A tryptophan is the most distinctive residue of this site on the target, a transglycosylase SLT domain-containing protein from a Deltaproteobacteria bacterium. Beside it runs a helix with hydrophobic side chains along its middle and charged ones toward both ends. All structures and outcomes here were computed, and none was tested by experiment.

Target sequence: MDRATSRGYLHYIHRVFYQYNLPPELAHLPLLESCFDTRADSGSARGMWQFTKTTAEDYGLHVGWLSDDRLNWRKATDSAARYLKKLGKMFDNNWELALAGYNGGPGYMAQEIKSQGTRNFWKLKLRKETHEYVPKFLAMLSVARKRYPELYFQGSPRAWATSS

Starting binder sequence: DSLISDPMEQLADYFAELEDTGDSAEDIRKKLKKKYKKLAKKLLKEGGDPQELKHFLIFFKAIIEFI

In silico complex, binder last:
């Protein structure tokens, strides 16, 4: 993904996320999910935001064999903002837990928090993919901030992610 | 409340510093790995648990992929 391509997507995503009062750091998510490939297909998830069919339909995207709104990156961005807003509310703006919920499912994360008795993501034992997701996101964000300072606000790797 | 925040910030800051030096990719990897090992030992000494150490390893490996 080159710098110019990322700039176009990020500009729009930042505007949408601002309107939803989401942390701008979350705009980095498509880099991890699809490397901003609007046509990415992992089998169970599609598009820049890697929505499953079920989640896409829950947040207003049409998913059919003739057309699939998950490939419409602008429409999918609005749905991603709504989904992330819901996850933020569910986890009291603990965005490490919300991001884990984005990857592993919010029901799964709620159950693991309950059964393990902690809301500290870094101490939770989780499925491999979900366990790795949040550290990878934060690493990619940290690197992206240094390489593309005009596209990202500066800050510590975690300070934006924890609830007040 | 997590002990991982400071080691992550220090590692990310050090990587940014190394990218500015003009060192080869191999030299950057070597220096970053050395810094990671020091920070991981400090995290353990300060009471970091196994999951925190495991996550910090994943964070380090993810940064290395950008070299």
């Amino acid at each position: 993904m080159d710098r110019a391509t990322s700039r176009g997507y990020l500009h729009y995503i930042h505007r949408v996320f601002y309107q939803y009062n989401l942390p701008p750091e979350l705009a980095h998510l498509p880099l991890l999910e699809s490397c901003f490939d609007t046509r990415a297909d992992s089998g169970s998830a599609r598009g820049m935001w890697q929505f499953t069919k079920t989640t896409a339909e829950d947040y207003g995207l049409h998913v059919g064999w003739l057309s699939d709104d998950r490939l419409n990156w602008r429409k999918a961005t609005d749905s991603a903002a709504r989904y992330l807003k819901k996850l933020g509310k569910m986890f009291d703006n603990n965005w490490e837990l919300a991001l884990a919920g984005y990857n592993g499912g919010p029901g799964y994360m709620a159950q693991e928090i309950k059964s393990q008795g902690t809301r500290n993501f870094w101490k939770l034992k989780l499925r491999k993919e979900t366990h790795e997701y949040v550290p990878k996101f934060l690493a990619m964000l940290s690197v992206a901030r240094k390489r593309y300072p005009e596209l990202y606000f500066q800050g510590s790797p975690r300070a934006w992610a924890t609830s007040s | 409340d997590s002990l991982i925040s400071d080691p992550m910030e220090q590692l990310a800051d050090y990587f940014a510093e190394l990218e500015d030096t003009g060192d080869s990719a191999e030299d950057i990897r070597k220096k970053l790995k050395k810094k990671y090992k020091k920070l991981a030992k400090k995290l353990l000494k300060e009471g970091g648990d196994p999951q925190e150490l495991k996550h910090f390893l994943i964070f380090f490996k993810a940064i290395i992929e950008f070299i």

The 67-residue minibinder met the target mainly through its first and third helices, both of which touched that tryptophan, Trp122. Each trial was built from the current lead, initially the starting design, and compared with it. Changes were always to the binder, and residues numbered above 67 belong to the target.

## Trial 1: position 19

Isoleucine went in place of Glu19, a first-helix residue that formed a salt bridge with the target's Arg147. This variant was predicted to be a far weaker binder than the current lead. Ile19 rested against Lys146 but could not pair with the arginine, and binder residues 5 and 8 also lost contacts. An oily side chain probably made a poor neighbor for these positive charges.

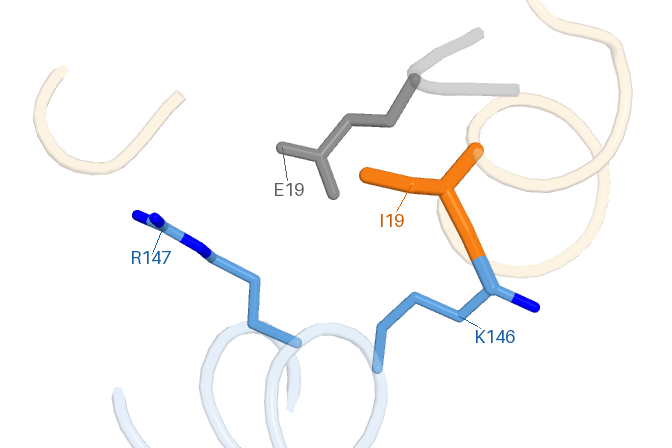
Isoleucine in place of Glu19 near Lys146 and Arg147, with the old side chain gray, the new one orange and target residues blue. Here and below, any dashes link polar atoms that lie close in one sampled model; the text counts only contacts that most of the models share.

## Trial 2: position 9

Arginine went in place of Glu9, which lay against the target's Ser156 and Pro157. The change was predicted to make the design bind worse. Arg9 found no lasting partner, and the binder's Met8 came away from Trp122 and Leu138, despite gains elsewhere. Reversing the charge may have unsettled the first helix against this arginine- and lysine-rich surface.

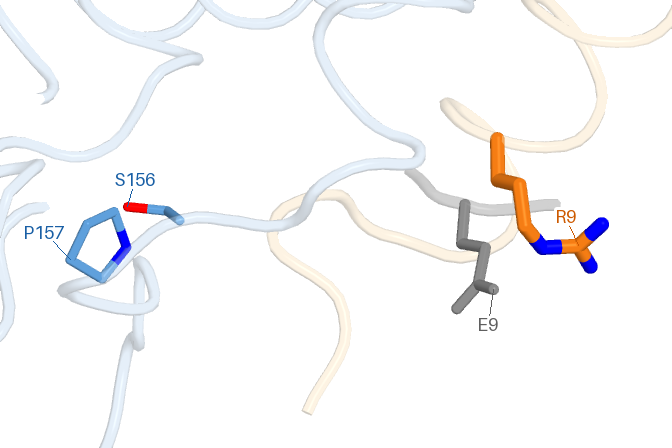
Arginine in place of Glu9, with the target's Ser156 and Pro157.

## Trial 3: position 4

Phenylalanine was put in place of Ile4, which touched the target's Trp122 and Arg158. In the prediction, association with the target seemed to deteriorate. The ring lay against Leu138, Leu141 and Arg145 instead, while the binder's Met8 lost Leu138 and Arg158. The larger side chain may have gained its contacts at its neighbor's expense.

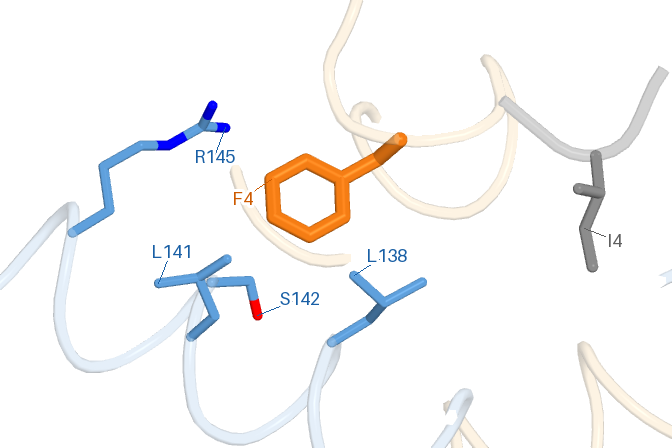
Phenylalanine in place of Ile4, with the old binder laid onto the new pose near the target's Leu138, Leu141 and Arg145.

## Trial 4: positions 1, 52, 54 and 59

This trial put leucine in place of Asp1, methionine in place of Glu52, arginine in place of Lys54 and leucine in place of Phe59. On the target, Asp1 had grazed Asn120, Glu52 had met Trp122 and Lys123, Lys54 had touched His131, and Phe59 had covered Leu138 and Ala139.

The modelled complex was likely far looser than with the current lead. No reliable binding arrangement emerged, so there were no new contacts to read, and no single change could be blamed.

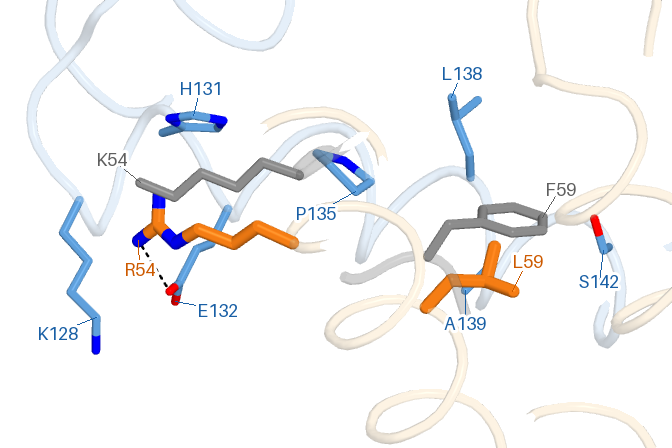
Leucine in place of Phe59 and arginine in place of Lys54, with the target's His131, Leu138 and Ala139.

## Trial 5: position 12

Proline went in place of Ala12, a first-helix residue that only brushed the target's Ser142. This yielded a binder expected to grip far less firmly, and its position on the target was uncertain. Proline lacks the backbone amide hydrogen that a helix needs, so it probably distorted the helix carrying several contact residues.

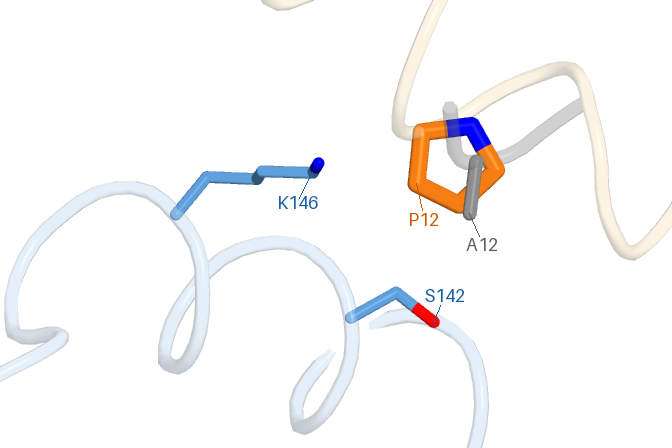
Proline in place of Ala12, with the target's Ser142 and Lys146.

## Trial 6: position 55

Lysine was put in place of His55, in the third helix. The histidine nestled among the target's Phe121, Trp122, His131 and Pro135, hydrogen bonding to His131 and the Trp122 backbone. With lysine introduced, predicted affinity fell steeply. The variant could not be placed with confidence, but a long, charged side chain was plausibly hard to accommodate among those rings.

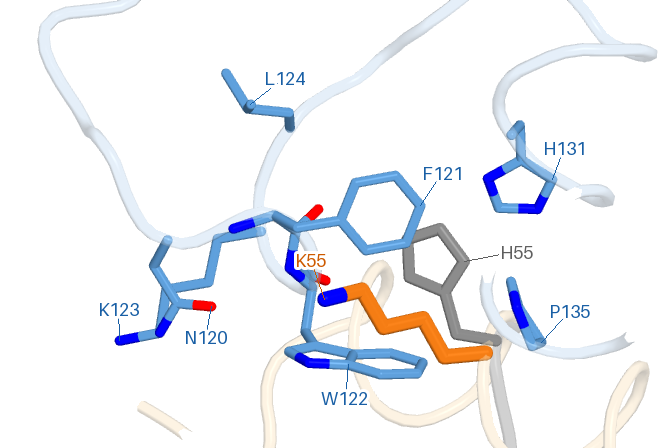
Lysine in place of His55, laid onto the earlier design's pose beside the target's Phe121, Trp122, His131 and Pro135.

## Trial 7: position 63

Alanine went in place of Ile63, which sat against the target's Ala139. The variant was computed to be the weaker binder. Ala63 only skimmed Ala139 and Val143, and contacts shifted at both ends of the binder. A methyl group was probably too small to fill the space over this hydrophobic stretch.

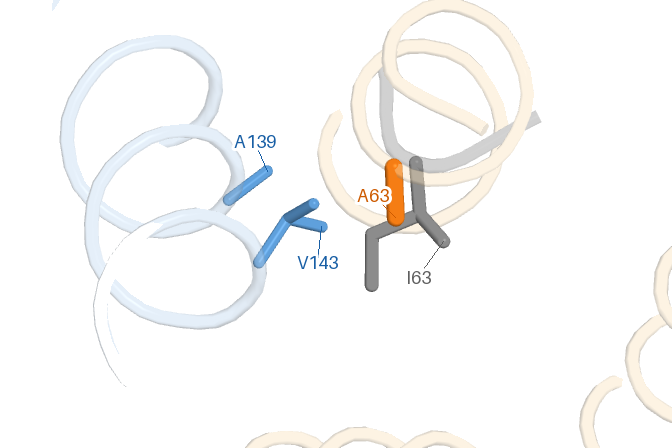
Alanine in place of Ile63, with the target's Ala139 and Val143.

## Trial 8: position 19

Aspartate was put in place of Glu19, the salt-bridge partner of the target's Arg147. The change was predicted to make the design bind better, and this variant became the current lead.

Asp19 kept the salt bridge and also lay against Lys146 and Arg147. The binder's Phe15 gained contact with Lys146, and Ile67 took over from Phe66 in making a backbone hydrogen bond to Arg147. The shorter acid probably allowed a closer fit while preserving the charge that isoleucine had removed.

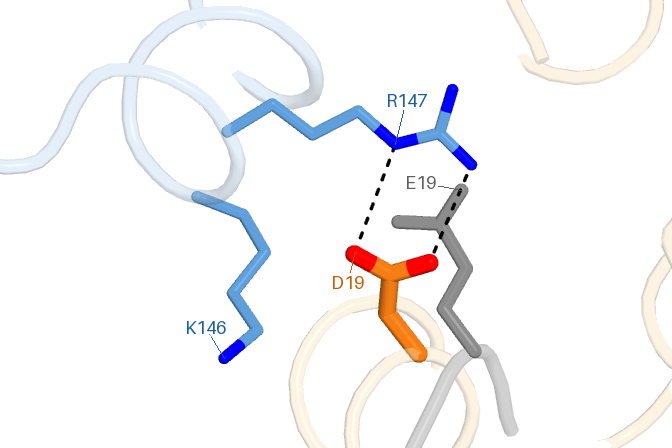
Aspartate in place of Glu19, with the target's Lys146 and Arg147.

## Trial 9: position 16

Serine went in place of Ala16, which touched the target's Lys146. Predicted association seemed to hold, and the current lead stayed as it was. Ser16 made the same contact, so its hydroxyl apparently neither added a useful interaction nor got in the way.

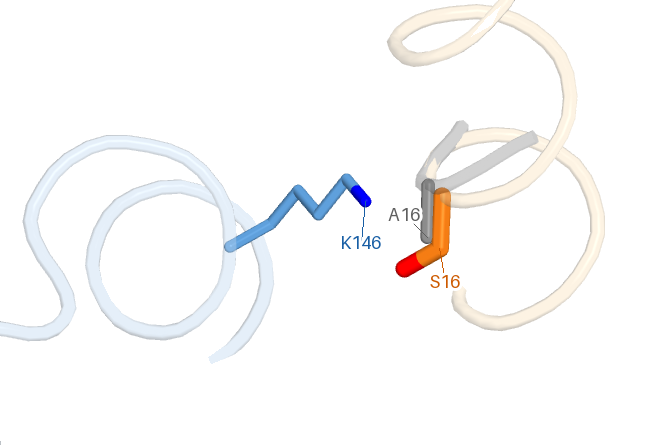
Serine in place of Ala16, with the target's Lys146.

## Trial 10: positions 5, 16, 58 and 59

This trial combined glutamine in place of Ser5, serine in place of Ala16, valine in place of Ile58 and tyrosine in place of Phe59. Ser5 had no persistent target contact in the current lead, and Ala16 touched Lys146. Ile58 lay on Glu132 and Pro135, and Phe59 on Pro135, Leu138 and Ala139.

The modelled complex was likely tighter, and the whole set was carried forward. Tyr59 kept the ring's contacts and added a hydrogen bond to the target's Ser142. Ser16 and Val58 retained their partners, while Gln5 grazed Glu96, Trp122 and Thr162. The new hydrogen bond was a plausible contributor, but only the serine change had been tried alone, with no evident effect.

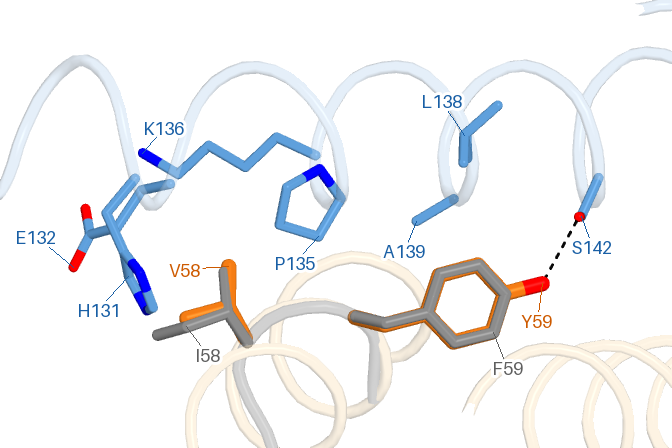
Tyrosine in place of Phe59 and valine in place of Ile58, with the target's Glu132, Pro135, Leu138, Ala139 and Ser142.

## Trial 11: position 15

Glutamate went in place of Phe15, whose ring lay against the target's Val143, Lys146 and Arg147. This yielded a binder predicted to grip less firmly. Glu15 hardly reached Lys146, and the binder's Asp19 lost its salt bridge to Arg147. An acid might look suited to these basic residues, but the ring had probably been useful for covering the valine and their hydrocarbon stems.

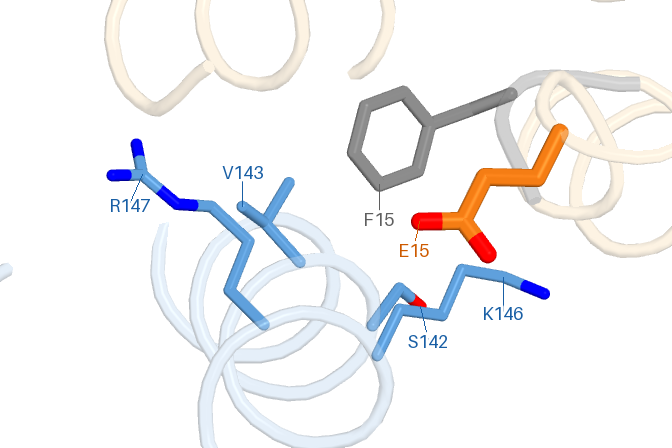
Glutamate in place of Phe15, with the target's Val143, Lys146 and Arg147.

## Trial 12: positions 15, 19, 55 and 58

The changes were methionine in place of Phe15, lysine in place of Asp19, asparagine in place of His55 and threonine in place of Val58. On the target, Phe15 and Asp19 had shared Lys146 and Arg147, His55 had sat among the rings by Trp122, and Val58 had touched Glu132 and Pro135.

With these introduced, computed affinity fell. Met15 touched Ser142 and Val143, Asn55 hydrogen bonded to His131 and the Trp122 backbone, and Thr58 kept valine's contacts. Lys19 put a positive charge near Arg147, making repulsion a reasonable suspect, though that change was not isolated.

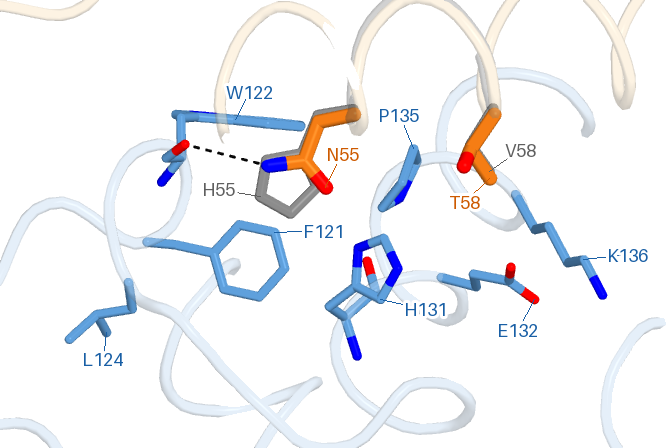
Asparagine in place of His55 and threonine in place of Val58, with the target's Trp122, His131, Glu132 and Pro135.

## Trial 13: position 58

Lysine was put in place of Val58, which rested on the target's Glu132 and Pro135. The variant was predicted to be the weaker binder. Lys58 kept those contacts and even formed a salt bridge with Glu132, but the binder's Ile67 lost its packing against Val143 and Arg147. The new charge pair may not have repaid that distant loss, whose cause the contacts did not reveal.

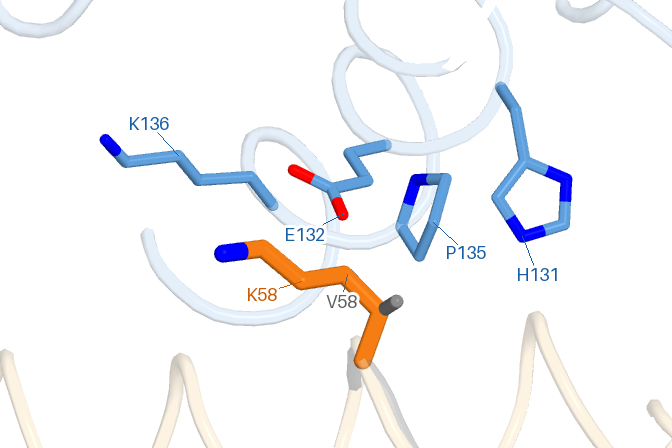
Lysine in place of Val58, with the target's Glu132 and Pro135.

## Trial 14: position 15

Asparagine went in place of Phe15, the ring over the target's Val143, Lys146 and Arg147. The change was expected to make the design bind worse. Asn15 only brushed Val143, and the binder's salt bridges from Asp19 to Arg147 and Asp20 to Lys146 disappeared. Since a neutral polar residue fared poorly too, the missing ring seemed a likelier explanation than glutamate's charge.

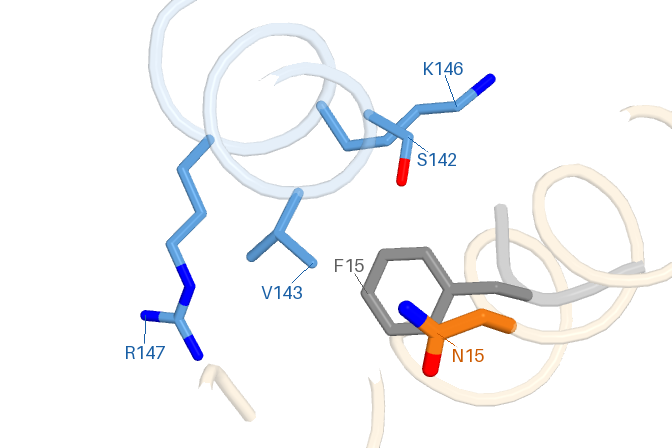
Asparagine in place of Phe15, with the target's Val143, Lys146 and Arg147.

## Trial 15: position 55

Glycine was put in place of His55, which touched the target's Phe121, Trp122, His131 and Pro135 and hydrogen bonded with Trp122 and His131. Predicted association seemed to improve, and this variant became the current lead.

Gly55 made only glancing contact with Trp122, His131 and Pro135. The binder's Gln51 gained contact with Leu124 and a hydrogen bond to its backbone, while Asp49 lost Lys123 and Tyr59 lost Pro135. These contacts did not fully explain the gain. The spot may have been cramped, which would also fit the result with lysine.

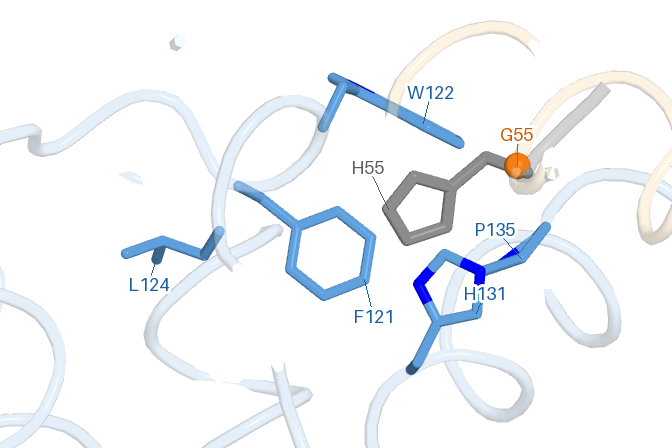
Glycine in place of His55, with the target's Trp122, Leu124, His131 and Pro135.

## Trial 16: positions 8, 52, 62 and 66

This trial put valine in place of Met8, glutamine in place of Glu52, serine in place of Ala62 and glutamine in place of Phe66. On the target, Met8 had touched Trp122 and Leu138, Glu52 had met Trp122 and Lys123, Ala62 had faced Lys136, and Phe66 had covered Ala139, Met140 and Val143.

The modelled complex was likely looser. Val8 touched Arg158 instead, Gln66 kept only Val143, and Ser62 stayed on Lys136. Gln52 retained its neighbors but lost the backbone hydrogen bond to Trp122. Reduced hydrophobic coverage was a plausible cause, though the individual effects could not be separated.

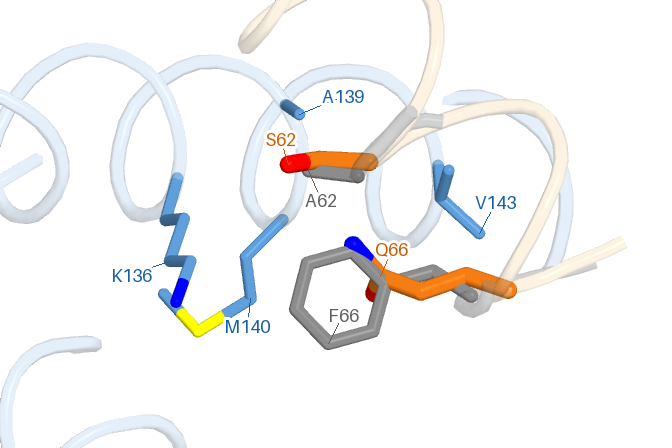
Glutamine in place of Phe66 and serine in place of Ala62, with the target's Lys136, Ala139, Met140 and Val143.

## Trial 17: position 51

Asparagine went in place of Gln51, which lay along the target's Lys123, Leu124 and Lys125 and hydrogen bonded to the Leu124 backbone. This yielded a binder predicted to grip about as firmly, and the current lead was kept. Asn51 touched Lys123 and bonded to its backbone instead, so the shorter amide apparently found an equivalent partner.

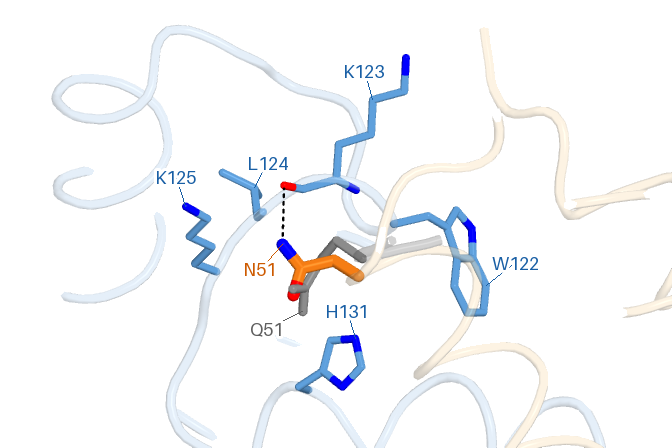
Asparagine in place of Gln51, with the target's Lys123, Leu124 and Lys125.

## Trial 18: positions 1, 15, 16 and 58

The changes were tryptophan in place of Asp1, tyrosine in place of both Phe15 and Ser16, and threonine in place of Val58. On the target, Asp1 had grazed Asn120, Phe15 had covered Val143, Lys146 and Arg147, Ser16 had touched Lys146, and Val58 had met Glu132 and Pro135.

With these introduced, predicted affinity fell. Trp1 still only grazed Asn120, Tyr16 hydrogen bonded to the Ser142 backbone, and Thr58 added Lys136. However, Tyr15 no longer touched Arg147, and the binder's Asp19 lost its salt bridge there. The adjacent tyrosines may have crowded this corner, but neither was tried alone.

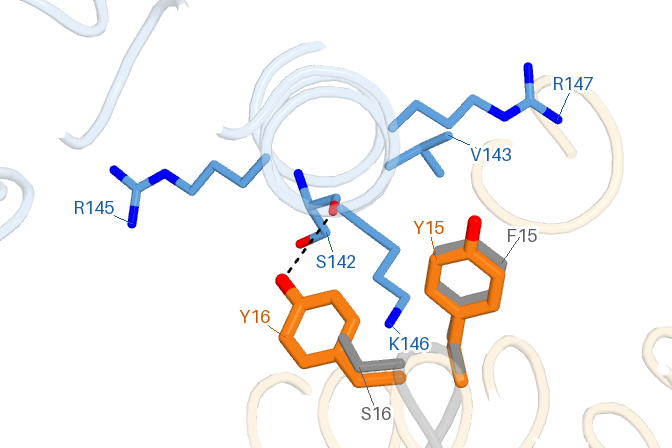
Tyrosine in place of both Phe15 and Ser16, with the target's Ser142, Val143, Lys146 and Arg147.

## The overall best design

The best design came from trial 15 and carried Gln5, Ser16, Asp19, Gly55, Val58 and Tyr59. It was predicted to bind far better than the starting design, with a confidently modelled interface.

Final binder sequence: DSLIQDPMEQLADYFSELDDTGDSAEDIRKKLKKKYKKLAKKLLKEGGDPQELKGFLVYFKAIIEFI

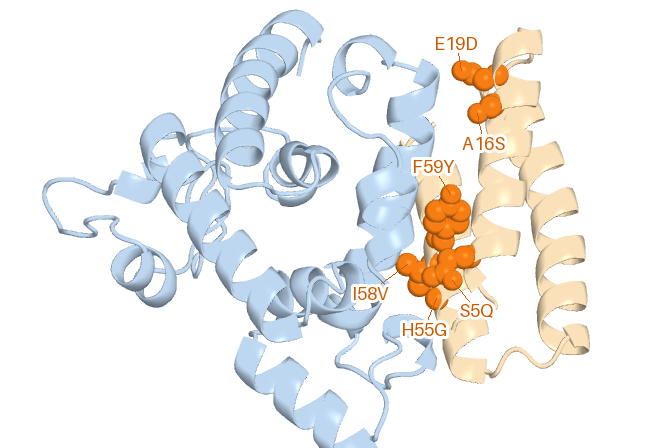
The whole final complex, with the target pale blue, the binder pale orange and side chains that differ from the start as orange spheres.

## What the predictions favor

Along the target's helix from Leu138 to Val143, the predictions favor substantial nonpolar or aromatic side chains, supplied by the binder's Met8, Phe15, Tyr59, Ile63, Phe66 and Ile67. Single changes support this most directly at positions 15 and 63. Tyrosine at 59 can also hydrogen bond to Ser142, though its benefit was never isolated.

At the target's Lys146 and Arg147, they favor acids, with aspartate preferred over glutamate at binder position 19 and Asp20 alongside. Around Trp122, they favor isoleucine over phenylalanine at 4 and glycine over histidine or lysine at 55, with Glu52 providing a backbone hydrogen bond. Either amide suits position 51, and alanine or serine suits 16.

They argue against proline at 12, positive charge at 9, 55 or 58, losing the acid at 19, glutamate or asparagine at 15, and shrinking 63 to alanine. A new contact is best judged by what happens across the whole interface, since several variants gained one locally and were still predicted to bind worse.